# Mutating a minibinder against a phBC6A51-type homeodomain protein

The target is a homeodomain phBC6A51-type domain-containing protein.

Target sequence: MGKEKTTKTTLKKEQFLEALEKSMGIVSQATKKVGIDRTTPYRWAREDKEFKQKVEEIQNVVLDFAETKLYNLVDSGNPSATIFLLKTKGKHRGYVERQEIVGADGKDIDINIEVIHTNKD

Starting binder: SDELEKEFFKNDLFILAARGLDDKVLKIAAKIAEKIDSGDFGDEESIKKDFKKIIKHLEKKGNPEYAEIIKMIKALYKAIKEMKKKKKSQ

Predicted starting complex, target first:
Amino acid sequence: MGKEKTTKTTLKKEQFLEALEKSMGIVSQATKKVGIDRTTPYRWAREDKEFKQKVEEIQNVVLDFAETKLYNLVDSGNPSATIFLLKTKGKHRGYVERQEIVGADGKDIDINIEVIHTNKD
Amino acid sequence: SDELEKEFFKNDLFILAARGLDDKVLKIAAKIAEKIDSGDFGDEESIKKDFKKIIKHLEKKGNPEYAEIIKMIKALYKAIKEMKKKKKSQ
């Protein structure tokens, strides 16, 4: 019925996830390596929560490392890093805002960095 | 528009820009991120120009370690371009 198609899609998802690990979590590079449509992984992630979670697990390792490097630049006052971090990660403010409510230390820096550095300088 | 789409492209951009860790790369990447957030990815020539600026900048540096990053930046641009084409043909 549709089992052969489902099996092929499952295999393609697994090939993509393996390529994603080998591509430093870069989705656009992984799609190129597997030979799938460059927009296909976001459709899969929308339709398949397990696939989305697996992508996130792979990407979180690389994203955590990249964030640490960028936060060090932000702490040293680099305005380009501050603006970039906000433009790319500002949509995760829910986590930052929740942590700010629970713990007031340093977390204001993550939320208020843009306001302090972009508007007052 | 698709918030998950935007998130995927911004994550690629974030990882790649963090590897460059260059002031010029970060400034241009912030402009690209803003265009991704616009939902239509900005004007096609404007985003193309931004990607060209990053690539040219990294090529000028002549560091062989950037060759792989440049390839990945080109792949990201092509993914955005293909997605924009699909949206237009709907």

All structures and binding changes here are computed from modelled interfaces, not measured.

## Step 1: Ala29 and Lys71

Mutating the binder's alanine 29 to isoleucine and lysine 71 to asparagine is predicted to destabilize the complex. In the template, the best design so far, Ala29 on helix 2 rests against target Phe84, while Lys71 only grazes target Gln29. Isoleucine may crowd the ring, but the mutant has no reliable pose to check.

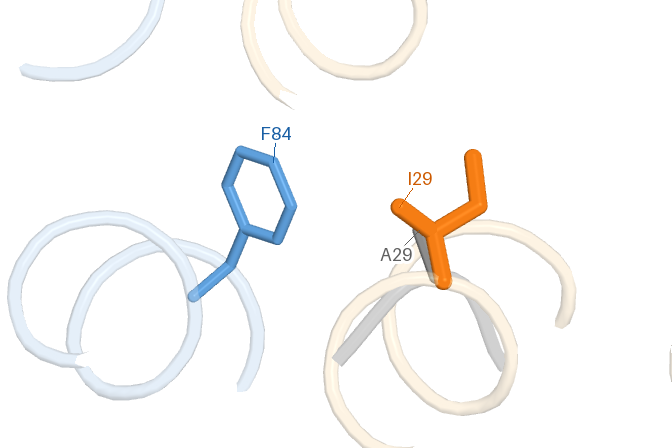
Alanine 29 to isoleucine near target Phe84, with the old side chain gray, the new one orange and target residues blue. These views use one predicted model apiece and draw its polar contacts as dashes; only those that persist from model to model count as bonds in the text.

## Step 2: Leu76

Leucine 76 to lysine is predicted to destabilize the complex sharply. This helix 4 leucine lies against target Ser28. The model cannot place the mutant with confidence, perhaps because a charge sits poorly in a sheltered spot.

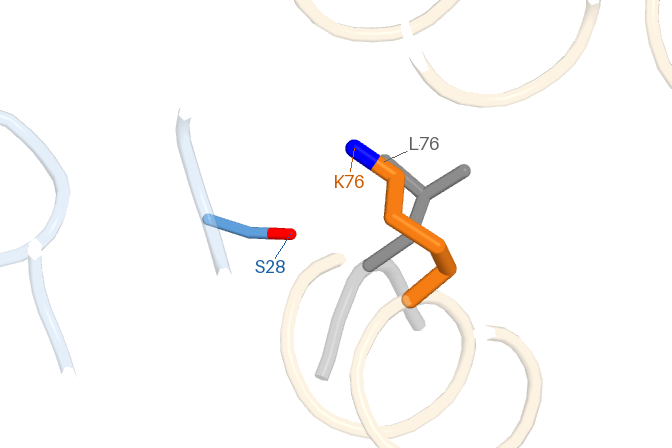
Leucine 76 to lysine beside target Ser28.

## Step 3: Ala18

Changing alanine 18 to isoleucine is predicted to be strongly destabilizing. Ala18, on helix 1, nestles against target Ala66 and Leu70. The new pose is uncertain, but a branched side chain probably needs more room than this patch offers.

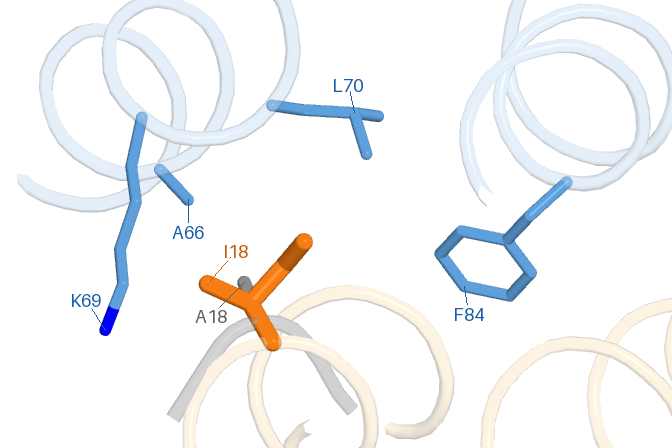
Alanine 18 to isoleucine among target Ala66, Leu70 and Phe84.

## Step 4: Arg19

Arginine 19 to lysine is predicted to destabilize the complex. Both residues touch target Met24. Elsewhere, binder Phe8 gains target Val55 and binder Glu82 loses its salt bridge to target Arg38, but the local contacts do not explain the result.

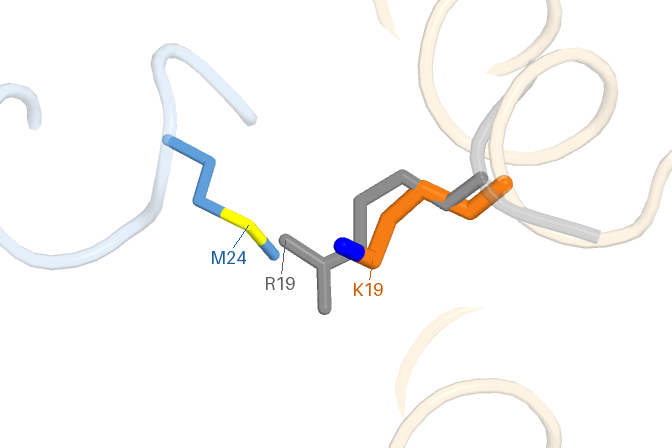
Arginine 19 to lysine next to target Met24.

## Step 5: Leu4

With leucine 4 changed to isoleucine, predicted stability is about the same, and the template stays. Isoleucine keeps target Ala45 and Arg46 and adds Tyr42 and Lys52. Extra contacts at this end of helix 1 evidently need not bring a gain.

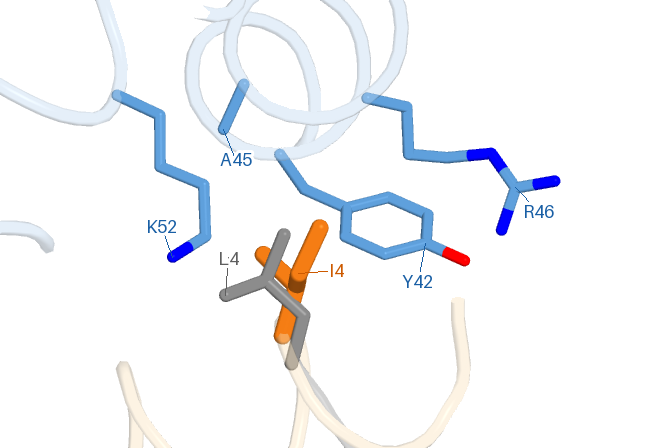
Leucine 4 to isoleucine near target Tyr42, Ala45, Arg46 and Lys52.

## Step 6: Phe14 and Leu76

Phenylalanine 14 to arginine, together with leucine 76 to glutamine, is predicted to destabilize the complex severely. Phe14 fills a largely hydrophobic pocket that includes target Leu63, Ala66, Leu70, Phe84 and Leu85, and Leu76 covers target Ser28. Both mutations make a greasy contact polar, so either could be responsible, and no dependable pose emerges.

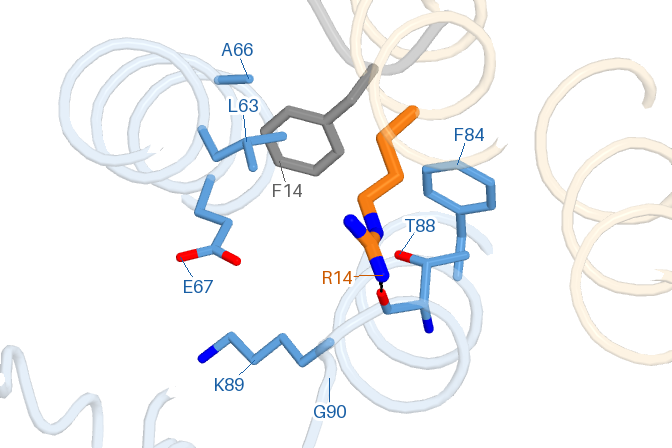
Phenylalanine 14 to arginine among target Leu63, Ala66, Phe84 and Lys89.

## Step 7: Lys27 and Ala79

Pairing lysine 27 to leucine with alanine 79 to tryptophan is predicted to destabilize the complex. Lys27 hardly reaches target Ser80, whereas Ala79 sits against target Arg38. Tryptophan may be too bulky there, though the mutant's placement is unresolved.

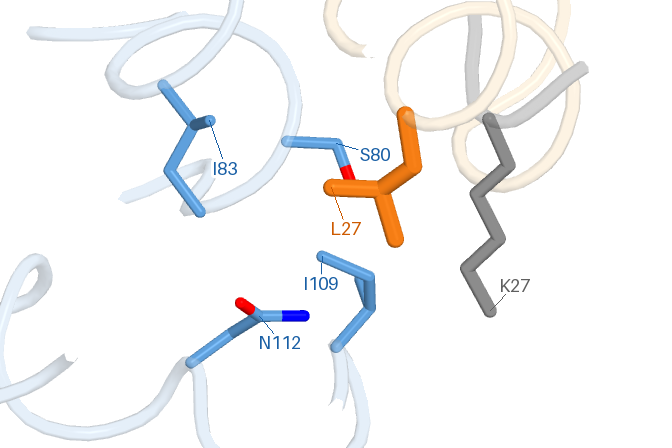
Lysine 27 to leucine near target Ser80 and Ile83.

## Step 8: Glu3 and Leu16

Glutamate 3 to tyrosine plus leucine 16 to arginine is predicted to destabilize the complex greatly. Glu3 has no consistent target partner, but Leu16 leans on target Ile26. A charge against that hydrophobic residue is the likelier cause, although there is no trustworthy pose to confirm it.

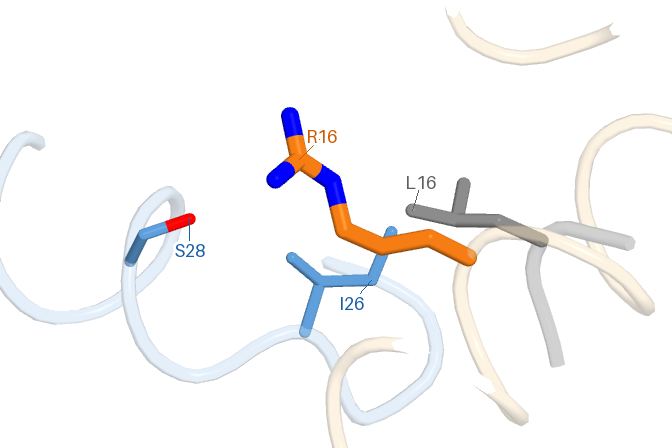
Leucine 16 to arginine by target Ile26 and Ser28.

## Step 9: Ile15 and Met72

Isoleucine 15 to phenylalanine and methionine 72 to aspartate are together predicted to destabilize the complex. Ile15 fits among target Ile26, Val62 and Leu63, and Met72 lies over target Ser23, Met24 and Gln29. The binding mode becomes uncertain. The ring could be too large, or the aspartate too short and polar.

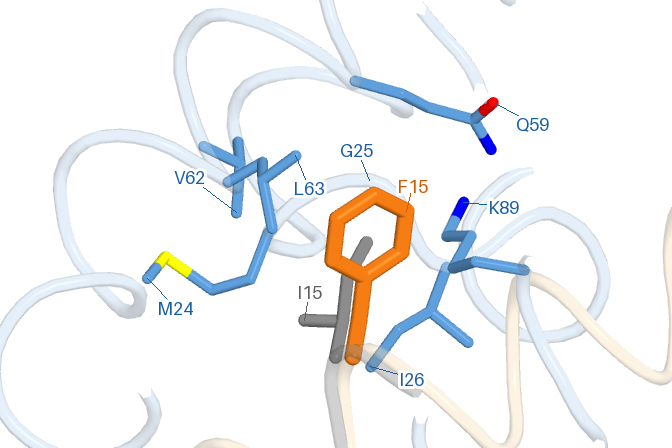
Isoleucine 15 to phenylalanine among target Ile26, Val62 and Leu63.

## Step 10: Lys27 and Met72

Lysine 27 to leucine with methionine 72 to tyrosine is predicted to stabilize the complex, and the pair enters the template. Leu27 settles onto target Ser80. Tyr72 keeps methionine's partners and also reaches target Ile26, while binder Ala30 picks up target Lys87. Broader packing plausibly helps, but neither mutation can be credited alone.

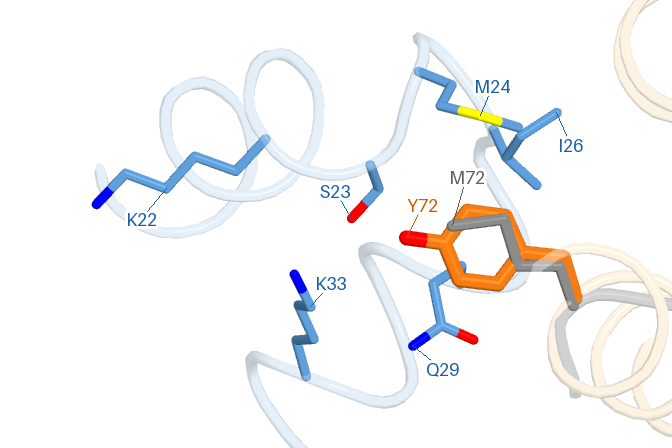
Methionine 72 to tyrosine near target Ser23, Met24, Ile26 and Gln29.

## Step 11: Ala79

On this template, alanine 79 to asparagine is predicted to destabilize the complex considerably. Asparagine still touches target Arg38, and binder Asn11 slips off target Leu63. Such modest changes do not account for the loss. As with tryptophan, size may matter, and asparagine also suits a helix less well than alanine.

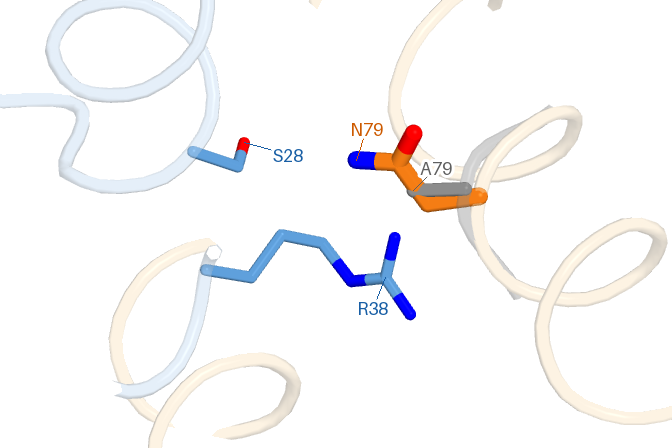
Alanine 79 to asparagine near target Ser28 and Arg38, with the old binder overlaid on the new pose.

## Step 12: Lys78

Lysine 78 to leucine is predicted to stabilize the complex and is carried forward. Either side chain only brushes target Arg38, so contacts offer no explanation. Removing a positive charge near the arginine may relieve repulsion.

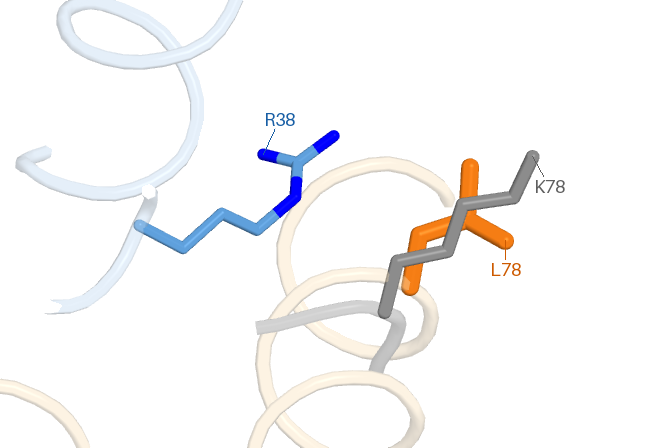
Lysine 78 to leucine beside target Arg38.

## Step 13: Leu26

Swapping leucine 26 for methionine is predicted to destabilize the complex. Methionine keeps target Ser80, Ala81 and Phe84 but lets go of Leu70. Nearby, binder Phe14 loses target Leu85, Ala18 loses target Leu70, and Ala30 loses target Phe84. Leucine's branched shape may hold this cluster together better.

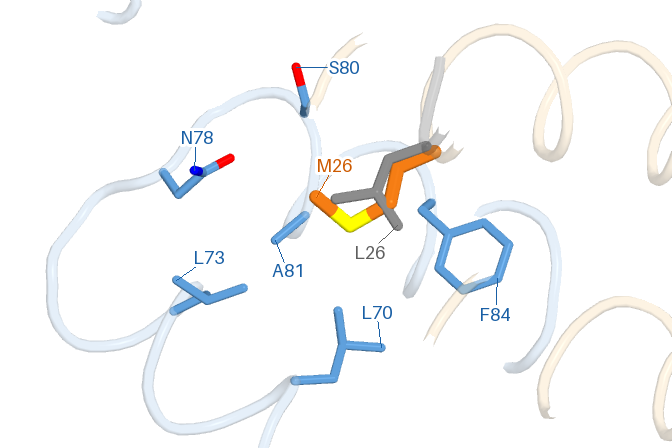
Leucine 26 to methionine among target Leu70, Ser80, Ala81 and Phe84, with the old binder overlaid on the new pose.

## Step 14: Phe8 and Glu34

Phenylalanine 8 to tryptophan, combined with glutamate 34 to aspartate, is predicted to stabilize the complex, so both join the template. Trp8 retains target Val27, Pro41, Tyr42 and Ala45 and extends to Val55. Asp34 preserves the salt bridge to target Lys87, and binder Asn11 gains a hydrogen bond to target Lys89. The larger ring may fill its pocket better, though it is not tested alone.

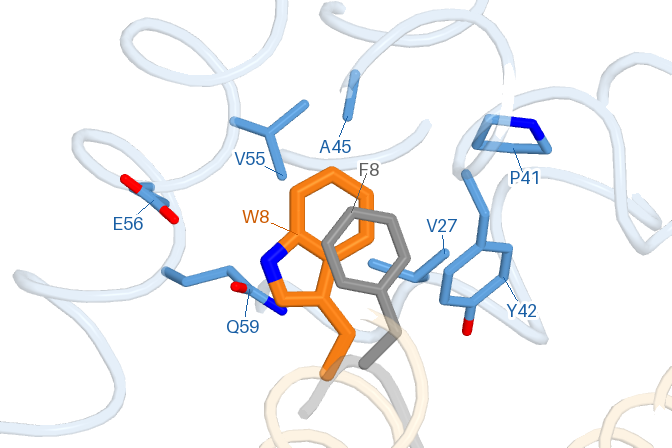
Phenylalanine 8 to tryptophan among target Val27, Pro41, Tyr42, Ala45 and Val55.

## Step 15: Phe14 and Asp23

Phenylalanine 14 to isoleucine with aspartate 23 to asparagine is predicted to leave stability roughly unchanged, and neither is kept. Ile14 holds target Leu63, Phe84, Thr88 and Lys89 but gives up Ala66, Glu67, Leu70 and Leu85. Asn23 maintains the hydrogen bond to target Asn78. The pocket may accept a smaller hydrophobic residue, or the mutations may offset each other.

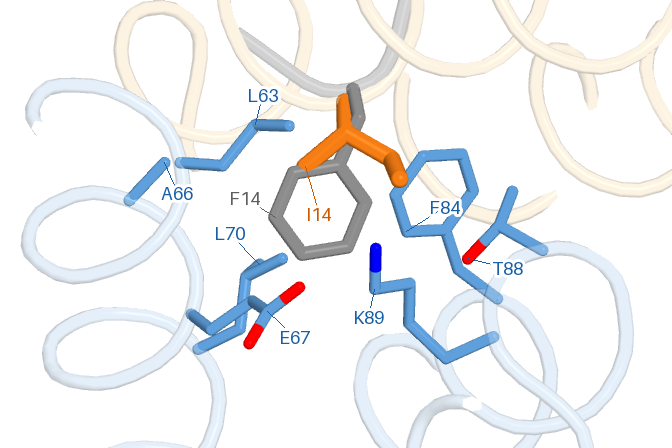
Phenylalanine 14 to isoleucine near target Leu63, Leu70, Phe84 and Thr88.

## Step 16: Leu26 and Ala79

Combining leucine 26 to methionine with alanine 79 to asparagine is predicted to destabilize the complex heavily. Position 26 still meets target Ser80, Ala81 and Phe84, and position 79 still meets target Arg38, though binder Ala18 loses target Ala66. The contacts reveal little, but each mutation was also unfavorable alone.

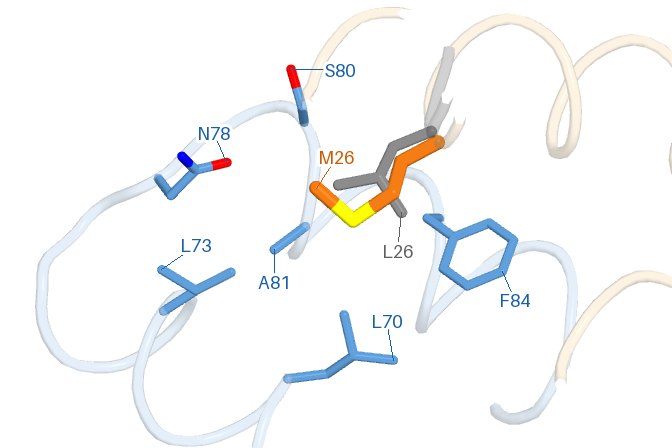
Leucine 26 to methionine near target Ser80, Ala81 and Phe84.

## Step 17: Asp12

Lengthening aspartate 12 to glutamate is predicted to destabilize the complex dramatically. Asp12, on helix 1, hydrogen-bonds to the backbone of target Val27 and Ser28 and to the Ser28 side chain. Glutamate keeps the Val27 bond but loses those to Ser28, and binder Asn11 loses its bond to target Lys89. The charge is identical, so the extra carbon probably misplaces the carboxylate.

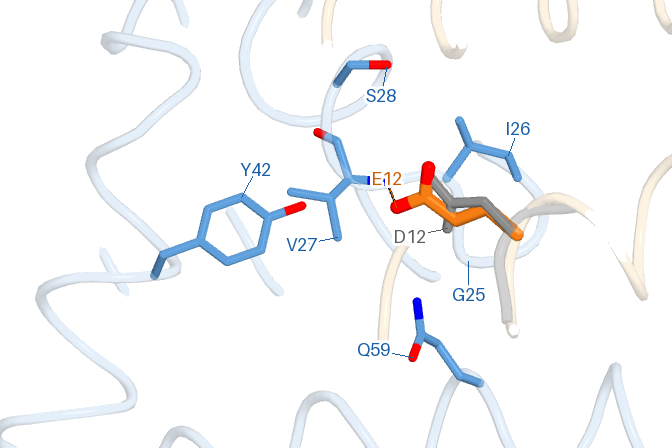
Aspartate 12 to glutamate by target Ile26, Val27 and Ser28, with the old binder overlaid on the new pose.

## Step 18: Asp12 and Lys81

Aspartate 12 to glutamate alongside lysine 81 to valine is also predicted to destabilize the complex by a wide margin. Neither residue at position 81 makes lasting contact with the target. Glu12 again misses target Ser28, supporting the idea that length matters here.

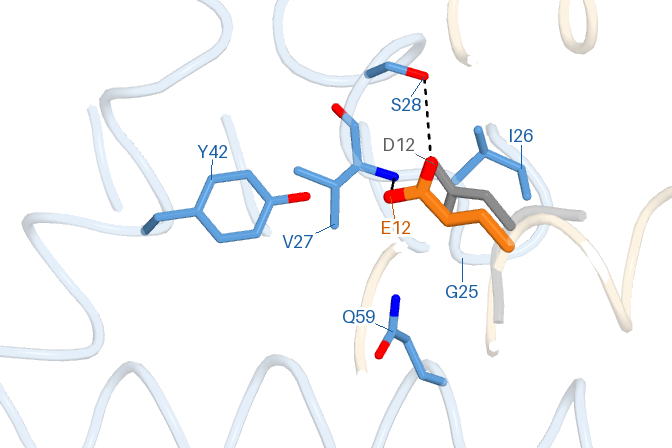
Aspartate 12 to glutamate near target Val27 and Ser28.

## The best design

The step 14 template is the best overall, with Trp8, Leu27, Asp34, Tyr72 and Leu78 replacing the original residues. Its interface is modelled with confidence, and it is predicted to form a far more stable complex than the starting binder.

Final binder: SDELEKEWFKNDLFILAARGLDDKVLLIAAKIADKIDSGDFGDEESIKKDFKKIIKHLEKKGNPEYAEIIKYIKALYLAIKEMKKKKKSQ

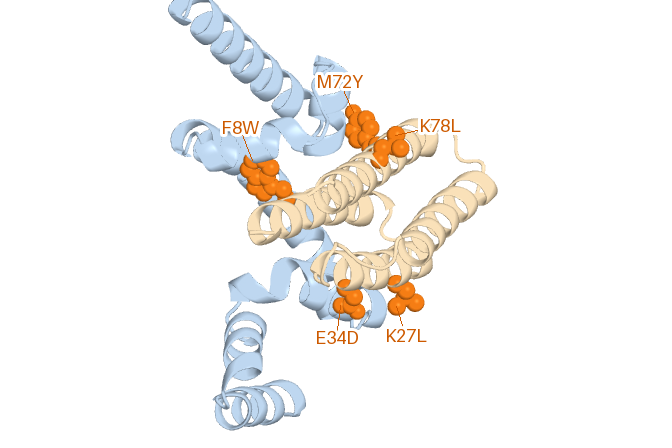
The final complex, with the target pale blue, the binder pale orange and side chains that differ from the start as orange spheres.

## What this target wants

Binder helix 1 carries much of the interface. The predictions favor aspartate at position 12, bonded to target Val27 and Ser28, and a large aromatic at 8. They favor keeping 14, 15 and 16 hydrophobic, alanine at 18, and arginine over lysine at 19.

On helix 2, they favor leucine at 26 and a small residue at 29 against target Phe84, with an acid at 34 facing target Lys87. On helix 4, they favor leucine at 76 over target Ser28, and leucine at 78 and alanine at 79 beside target Arg38. Leu27 and Tyr72 are supported only as a pair, as are Trp8 and Asp34.

The changes to avoid, by these predictions, are lengthening Asp12, enlarging the closely packed alanines, replacing Leu26 with methionine, and putting charges where hydrophobic side chains cover the target.